# Exploring an antibody Fv interface with a DUF2489 domain-containing protein

Target, a DUF2489 domain-containing protein: MNASERKNITNLAQKIIDGSINIIEGCRQISSLKIEKEMRDNSDFLIIRGFESETDEYPLGIVRKNYNQESLRKLDKEIMTYLNESKPVILEACKNLIKKYGNSNV

Starting binder, with VH and VL each numbered sequentially: VH: EVQLQQSGAEVVRSGASVKLSCTASGFTFDELFIHWVKQRPEKGLEWIGWILDPDFTDYVPKFQGKATMTADTSSNTAYLQLSSLTSEDTAVYYCNAPFQDGLKPYDYWGQGTLVTVSA VL: DIVMTQSQKFMSTSVGDRVSITCKASQNINNDLAWYQQKPGQSPKLMIYSASSRHTGVPDRFTGSGSGTDFTLTISNMQSEDLADYFCQQRNETPSTFGAGTKLELK

Structure prediction before any mutation:
Amino acid sequence: MNASERKNITNLAQKIIDGSINIIEGCRQISSLKIEKEMRDNSDFLIIRGFESETDEYPLGIVRKNYNQESLRKLDKEIMTYLNESKPVILEACKNLIKKYGNSNV
Amino acid sequence: EVQLQQSGAEVVRSGASVKLSCTASGFTFDELFIHWVKQRPEKGLEWIGWILDPDFTDYVPKFQGKATMTADTSSNTAYLQLSSLTSEDTAVYYCNAPFQDGLKPYDYWGQGTLVTVSA
Amino acid sequence: DIVMTQSQKFMSTSVGDRVSITCKASQNINNDLAWYQQKPGQSPKLMIYSASSRHTGVPDRFTGSGSGTDFTLTISNMQSEDLADYFCQQRNETPSTFGAGTKLELK
């Protein structure tokens, strides 16, 4: 994995932790990275990919206009329960990715 | 609810060092980045760096050697040490904890610590 | 580092006016831009995140717009409590960087 790929991973993971990116969107972007070996072999990537798989149908942004308001309220309530349960595990995975691929304090 | 309480104002001599503190309640430091930000009236806000845990920090190159960030997880307190102080270090220093709960971001700031460097 | 430019250092305005404050990034930052309000003696207050989303408790007269490199904070029906410094922050890359600010003043 090259330096650019390492920086992309650590930037996305940091943005998830500090809230600069929506946690669902952040995990979607990490899961879309073309790092097939690491995506298959690293447990932290597997955790993030599993979360992305569970949330891939959740509407974000302009896609939400395709839903009626009652359906959105139900979806939002359901996703919030899942996010509350998943957040500690996702944040720990992001911390681990930053520690593994970051260049600080080597 | 997250709160960040910073140490009081400091007046220090040029060439000395100072250590500022930021104590958090409502979360632990190993869950969130603590950012340090310098503000001078005419220079605006400058990001100094972040600390995730005692062994993992990152600094803007300008502040390498000037600033040292540490943390004590037992007291839930982050520290910023500034060394070899000059008049350019006179500023208000903030700790900042961006945070995400569900899909909504939160942004917590300490009240700021004024550091005044005298000749 | 990504340079954030606010070309207007000061803006004169009156209560009830529509005010637009601009911020330009030196490279594409997608929608990873925040707007802050700061009053004298206070810490910064997050107003807008992700370019256009209002933070909790922010009046809907505050509107963020733009993406990529060009961003705007618009205050419709300006109120006296809106007189403050406003600055943008990019959150796309480390180190996160700030604009120099735009101070709203009464005419």

Nothing here comes from measurement; every structure and every effect on binding is a computed prediction.

## Round 1

Is VL D32M, in CDR-L1, expected to increase affinity for the target?

Result: No; little change is expected, and the starting design remains the current lead.

VL Asp32 forms a salt bridge with target Lys15. Methionine instead rests against target Lys15 and Ser20, while the backbone of VL Asn92 gains a hydrogen bond to that lysine. The new contacts plausibly offset the lost charge pair.

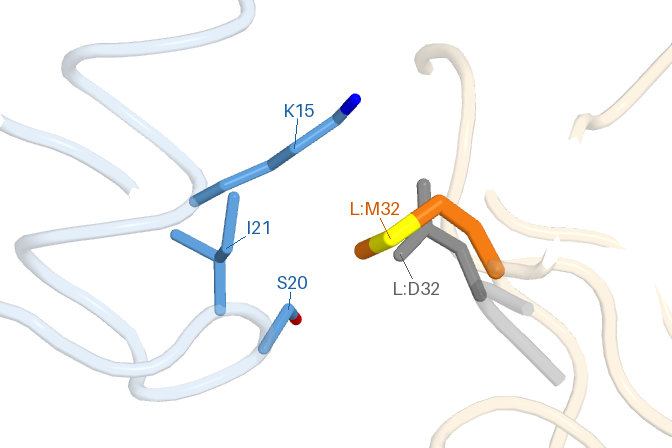
VL D32M beside target Lys15, Ser20 and Ile21, with the old side chain gray, the new one orange and target residues blue. These views use one predicted model apiece and draw its polar contacts as dashes; the text follows the consensus of the predictions, so the two can differ.

## Round 2

Would VH F33L, VH P98M and VL E93D together be worth keeping?

Result: Yes, predicted binding improves, and this variant becomes the current lead.

In CDR-H1, VH Phe33 touches target Gln14, Ile17 and Ile98; the smaller leucine keeps only Ile17. In CDR-H3, VH Met98 lies against target Asp18, as proline did. In CDR-L3, VL Glu93 only grazes target Lys7 and Asn11, whereas the shorter aspartate hydrogen-bonds to Asn11. VH Leu52 also gains contact with target Lys99. The added hydrogen bond may help, but no substitution can be credited alone.

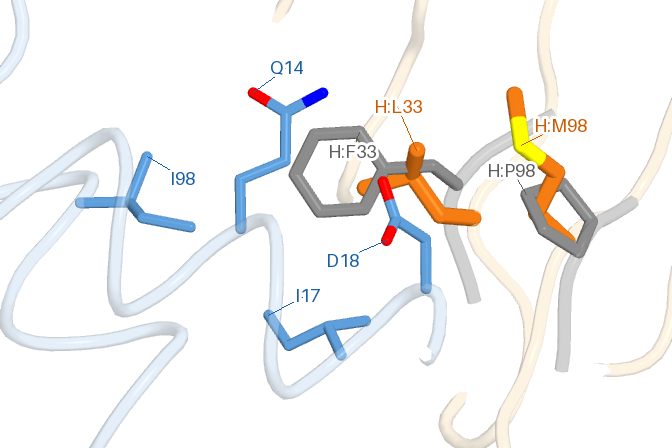
VH F33L and P98M with target Gln14, Ile17, Asp18 and Ile98.

## Round 3

What effect does VH F56R, in CDR-H2, have on binding?

Result: Strongly unfavourable: predicted binding suffers greatly, so the current lead stays.

VH Phe56 lies against target Ile98, Lys99 and Gly102. With arginine, the binder cannot be placed reliably, so its new contacts are unknown. Trading a nonpolar ring for a positive charge near a lysine may be costly, at least in this version of the binder.

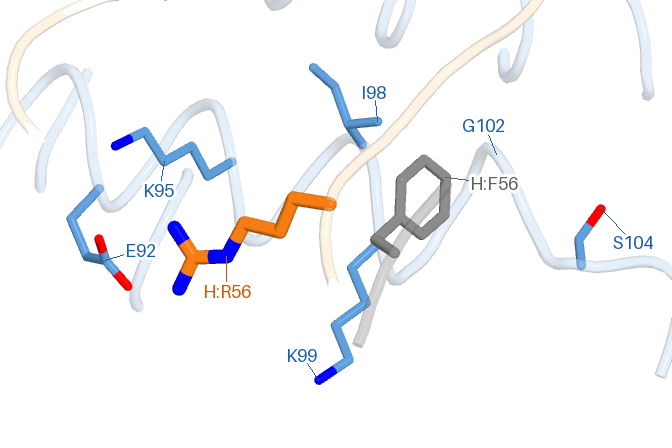
VH F56R with target residues including Lys95, Ile98, Lys99 and Gly102.

## Round 4

What would you expect from VH Q100Y, L103I and P105G, all in CDR-H3?

Result: Expect weaker binding. The set is dropped.

VH Gln100 hydrogen-bonds to the backbone of target Ile16, Ile21 and Ile23, and its own backbone bonds to target Lys87. Tyrosine lies along the target loop at Gly19, Ile21 and Asn22 without those bonds.

VH Leu103 touches target Asn22, Ile24, Tyr58, Met80 and Leu83, while isoleucine reaches just Asp76 and Met80. VH Gly105 loses proline's faint contact with target Gly19, and the VH Gly102 backbone gains a bond to target Asn22. Lost bonds, poorer hydrophobic packing and a more flexible loop could each contribute.

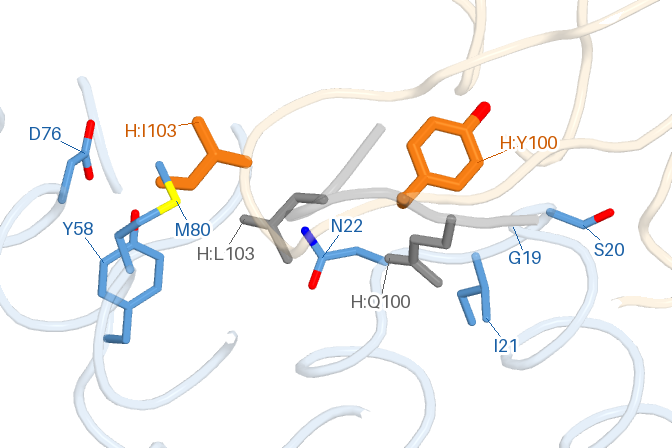
VH Q100Y and L103I with target residues including Gly19, Ile21, Asn22, Tyr58, Asp76 and Met80.

## Round 5

How does VH Q100F alone affect the bound state?

Result: Its predicted stability is about the same, and glutamine stays.

Phenylalanine gives up glutamine's side-chain hydrogen bonds but covers target Gly19, Ile21 and Asn22 and bonds backbone to backbone with Ile23. VH His35, Phe99 and Gly102 gain contacts with target Asp18, Lys87 and Asn22, respectively, while VH Leu103 loses target Ile24 and Leu83. These changes seem to balance, so an aromatic ring here need not explain round 4.

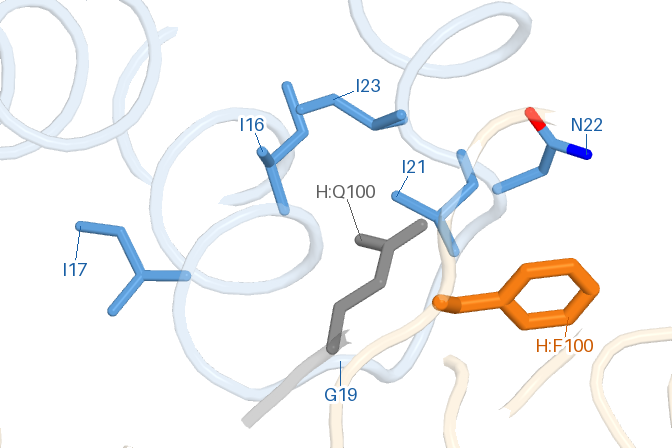
VH Q100F with target Ile16, Ile17, Gly19, Ile21, Asn22 and Ile23.

## Round 6

What is the expected affinity change for VH D30S, VH L33R and VL D32N?

Result: A large predicted decrease. None is kept.

In the current lead, the VH Asp30 backbone bonds to target Lys95, VH Leu33 touches target Ile17, and VL Asp32 pairs with target Lys15. The variant has no dependable binding arrangement. Removing acids and adding arginine may suit this lysine-rich surface poorly, especially with the arginine replacing a hydrophobic contact.

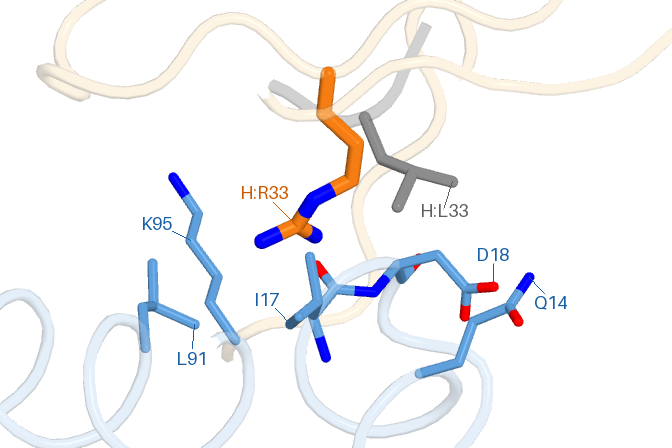
VH L33R, with the variant laid onto the earlier design's pose, near target Gln14, Ile17, Asp18, Leu91 and Lys95.

## Round 7

Is VH F99G, in CDR-H3, expected to increase affinity?

Result: Yes, an increase is expected, and the substitution joins the current lead.

VH Phe99 only brushes target Ile17, Asp18 and Gly19. Glycine makes a backbone-to-backbone hydrogen bond with Asp18, and VL Asp93 gains a salt bridge to target Lys7. Lacking a side chain, glycine can adopt unusual backbone angles, which may let the loop settle against the end of this target helix.

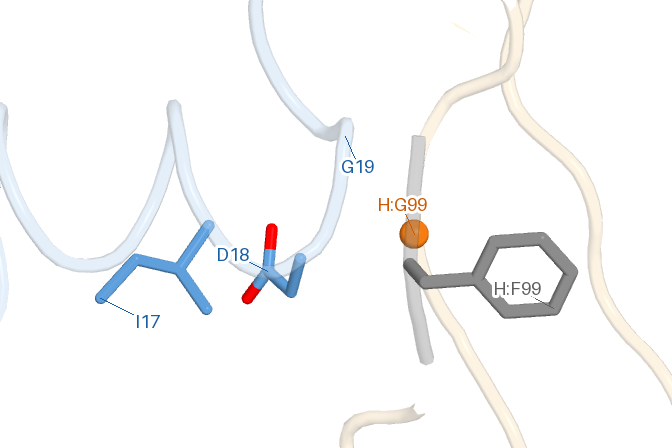
VH F99G with target Ile17, Asp18 and Gly19.

## Round 8

Would VL N92D, in CDR-L3, be worth keeping for binding purposes?

Result: Not especially; predicted binding barely changes, so asparagine stays.

VL Asn92 has only marginal contact with target Asn11 and Lys15. Aspartate bonds to both through its backbone and forms a salt bridge with Lys15. The cost of drawing charged groups out of water may cancel that attraction.

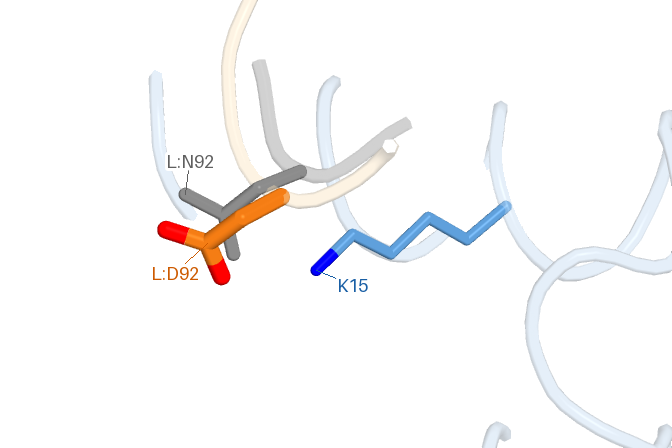
VL N92D with target Lys15.

## Round 9

How would you characterise VH F56R now that the current lead carries VH Gly99?

Result: Neutral: predicted binding is essentially unaltered, and phenylalanine stays.

Arginine exchanges the ring's packing against target Ile98 and Lys99 for a salt bridge with target Glu92. The binder differs from that of round 3 only at VH position 99, so a better-seated CDR-H3 may make this exchange tolerable.

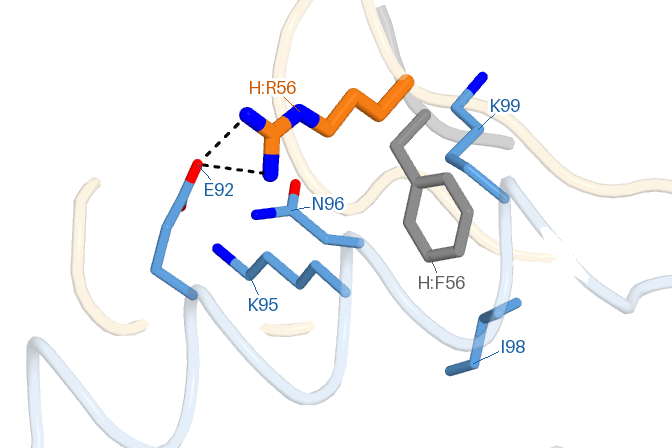
VH F56R with target Glu92, Lys95, Asn96, Ile98 and Lys99.

## Round 10

What would you expect if VH F56V, M98T and G99F were applied together?

Result: Weaker binding is expected, and the current lead is unchanged.

VH Val56 keeps contact with target Lys99 but loses Ile98. VH Thr98 still touches target Asp18 and adds a hydrogen bond to its backbone, while VH Leu33 gains target Gln14. VH Phe99 retains the backbone bond to target Asp18, so that bond alone does not explain glycine's earlier advantage. Reduced hydrophobic contact and the returning ring are both possible causes.

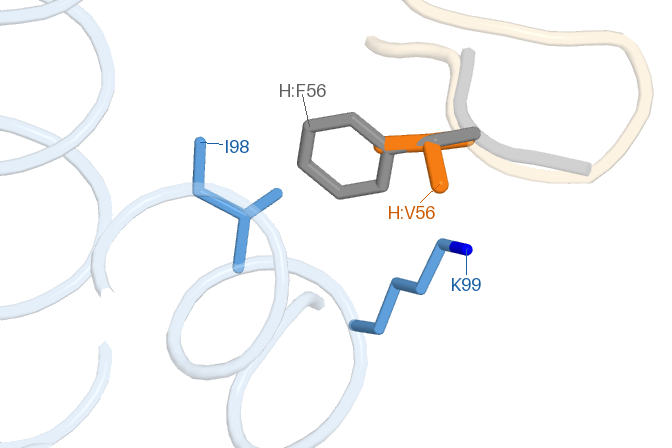
VH F56V, with the old binder laid onto the new pose, beside target Ile98 and Lys99.

## Round 11

What is the impact of VH F56L, VL D32V and VL D93N on the bound state?

Result: It is predicted to be stabilised, and all three enter the current lead.

VH Leu56 preserves packing against target Ile98 and Lys99 with less bulk. VL Val32 trades the salt bridge with target Lys15 for contact with Ser20. VL Asn93 loses the salt bridge to target Lys7 and the hydrogen bond to Asn11, which it now only skims. The contacts do not readily explain the gain, but these salt bridges appear dispensable.

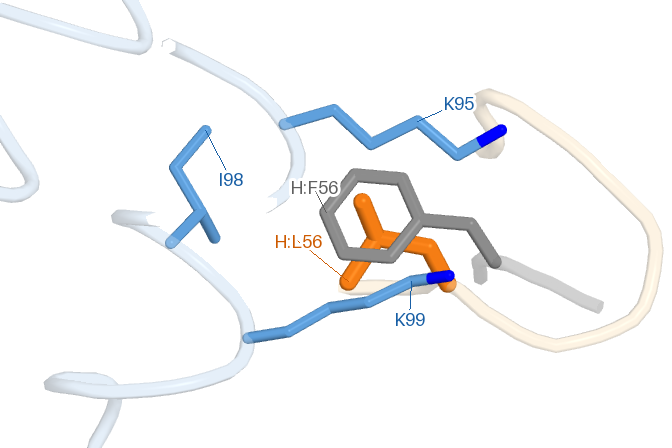
VH F56L with target Lys95, Ile98 and Lys99.

## Round 12

What affinity change is expected for VH G99S?

Result: A large predicted decrease, so glycine stays.

Serine loses the backbone bond to target Asp18 and hardly reaches that residue. VH His35 gains a hydrogen bond to it, but VH Gln100 loses packing against target Ile23. Even a small side chain seems to disturb how this loop sits.

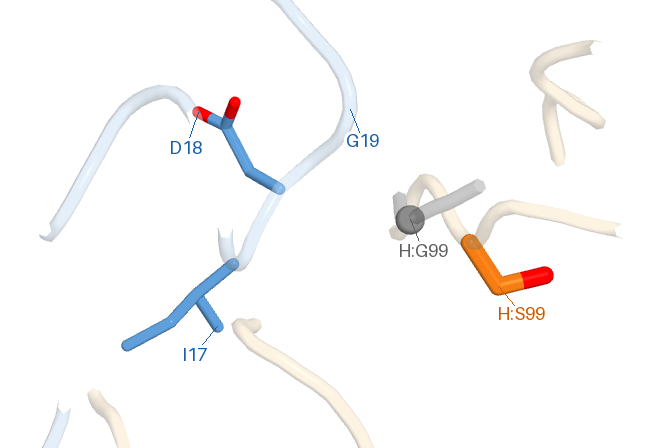
VH G99S with target Ile17, Asp18 and Gly19.

## Round 13

Are VH L33Y, D101S and G102H expected to raise affinity?

Result: No; a steep decrease is expected, and the set is discarded.

VH Leu33 sits against target Ile17 and Asp18. In CDR-H3, VH Asp101 lightly touches target Lys87, and VH Gly102 grazes target Ile23, Met80 and Leu83. The variant's placement is too uncertain to assign contacts. The added rings might crowd the interface, though the individual effects cannot be separated.

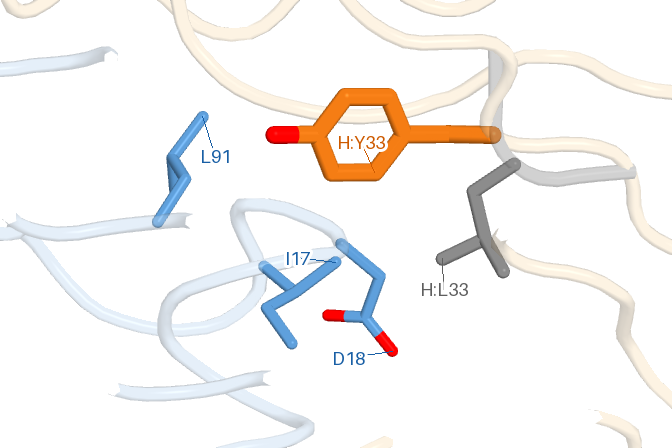
VH L33Y with target Ile17, Asp18 and Leu91.

## Round 14

If VL N93D were adopted, would it be worth keeping?

Result: Not especially; modelled binding hardly moves, and asparagine remains.

Both side chains only skim target Asn11, and aspartate does not recover its earlier salt bridge with target Lys7. This reversal suggests that the gain in round 11 owes more to one or both of the other substitutions.

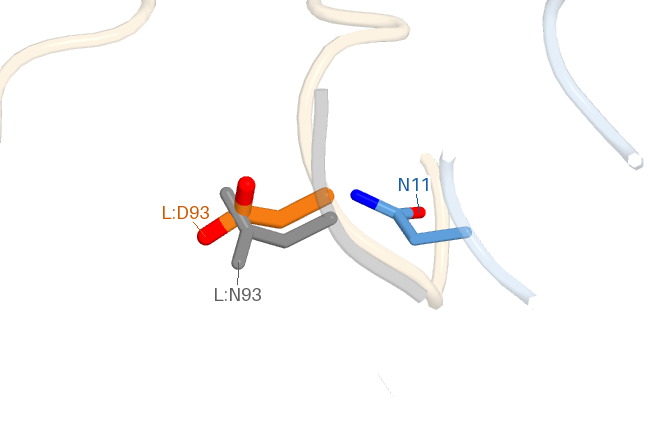
VL N93D with target Asn11.

## Round 15

What effect does VL N92D have now that VL Val32 is present?

Result: Neutral: predicted binding is much the same, and the current lead stays.

VL Asn92 already hydrogen-bonds to target Lys15. Aspartate engages it through a backbone hydrogen bond and a salt bridge. Even with VL Asp32 gone, a neutral polar partner seems to serve this lysine as well as a charged one.

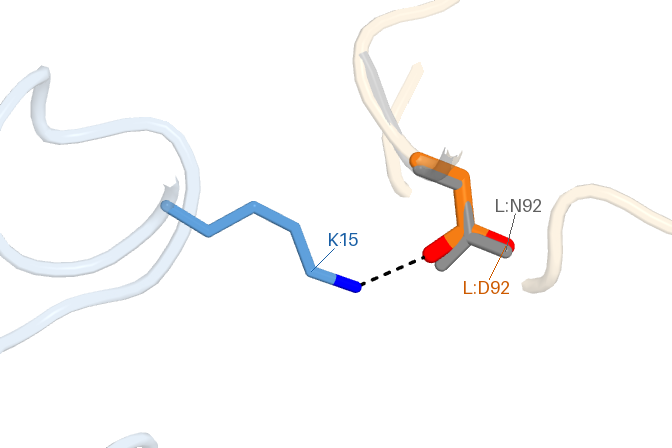
VL N92D beside target Lys15.

## Round 16

What would you expect from VH L52Q, G99A and P105I?

Result: Expect much weaker binding. None is carried forward.

In the current lead, VH Leu52 of CDR-H2 contacts target Ile17 and Lys95, VH Gly99 bonds to target Asp18, and VH Pro105 brushes target Gly19. No trustworthy complex emerges for the variant. Round 12 makes the loss of glycine a suspect, but replacing leucine with a polar residue or removing proline's rigidity could also matter.

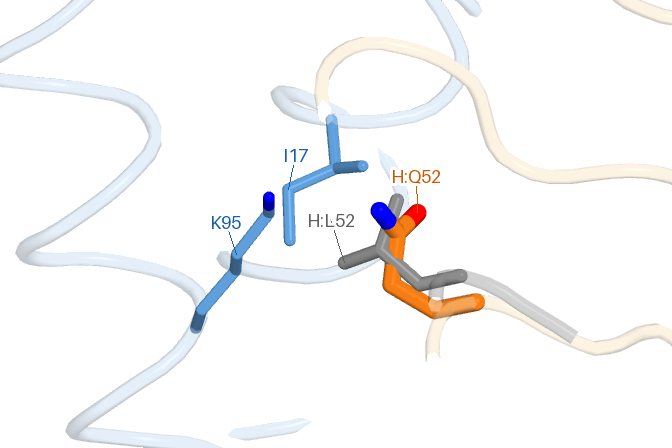
VH L52Q with target Ile17 and Lys95.

## Round 17

How does VH G99N affect the bound state?

Result: It is predicted to be greatly destabilised, so glycine is retained.

Asparagine hydrogen-bonds to target Lys87, and VL Arg91 gains a salt bridge with target Asp18. Yet, as with serine, the backbone bond to Asp18 disappears and VH Gln100 loses packing against target Ile23. New polar contacts apparently cannot make up for a less well-seated loop.

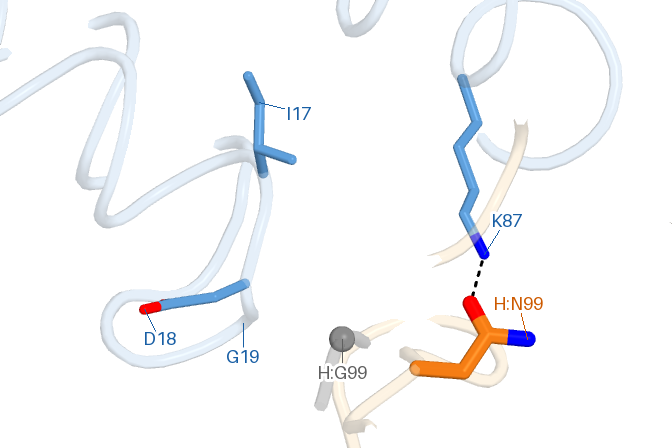
VH G99N with target Ile17, Asp18, Gly19 and Lys87.

## The final design

The best design comes from round 11. It differs from the start by VH F33L, F56L, P98M and F99G and VL D32V and E93N. Its predicted binding is far better, and its interface is modelled with confidence.

Final sequence: VH: EVQLQQSGAEVVRSGASVKLSCTASGFTFDELLIHWVKQRPEKGLEWIGWILDPDLTDYVPKFQGKATMTADTSSNTAYLQLSSLTSEDTAVYYCNAMGQDGLKPYDYWGQGTLVTVSA VL: DIVMTQSQKFMSTSVGDRVSITCKASQNINNVLAWYQQKPGQSPKLMIYSASSRHTGVPDRFTGSGSGTDFTLTISNMQSEDLADYFCQQRNNTPSTFGAGTKLELK

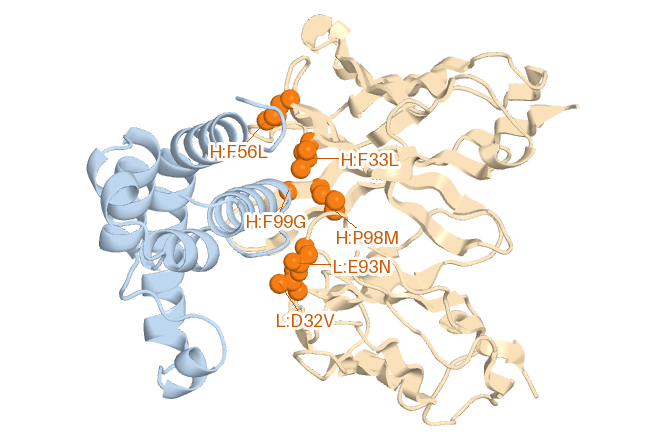
The whole final complex, with the target pale blue, the binder pale orange and side chains that differ from the start as orange spheres.

## What this target wants from a binder

The predictions favour a CDR-H3 fitted closely to the target from Ile16 to Ile24. They prefer glycine at VH 99, bonded to the backbone of target Asp18, with VH Met98 packed alongside. VH Gln100 supplies hydrogen bonds to the target backbone, although phenylalanine is tolerated in an earlier lead. VH Leu103 covers the hydrophobic patch of target Ile24, Tyr58 and Leu83.

Around this centre, the favoured design has leucines at VH 33, 52 and 56 against target Ile17, Lys95, Ile98 and Lys99. VH Trp50 engages target Gln14 and VH Asp53 pairs with target Lys95, though neither is varied. VL Val32 and Arg91 meet target Ser20, while neutral polar VL Asn92 and Thr94 bond to target Lys15 and Asn11.

The predictions argue most clearly against serine or asparagine at VH 99. Arginine at VH 56 is neutral at best, and arginine or tyrosine at VH 33 is suspect, though tried only in combinations. Extra salt bridges from VL bring no clear predicted benefit; loop fit and nonpolar packing appear to matter more.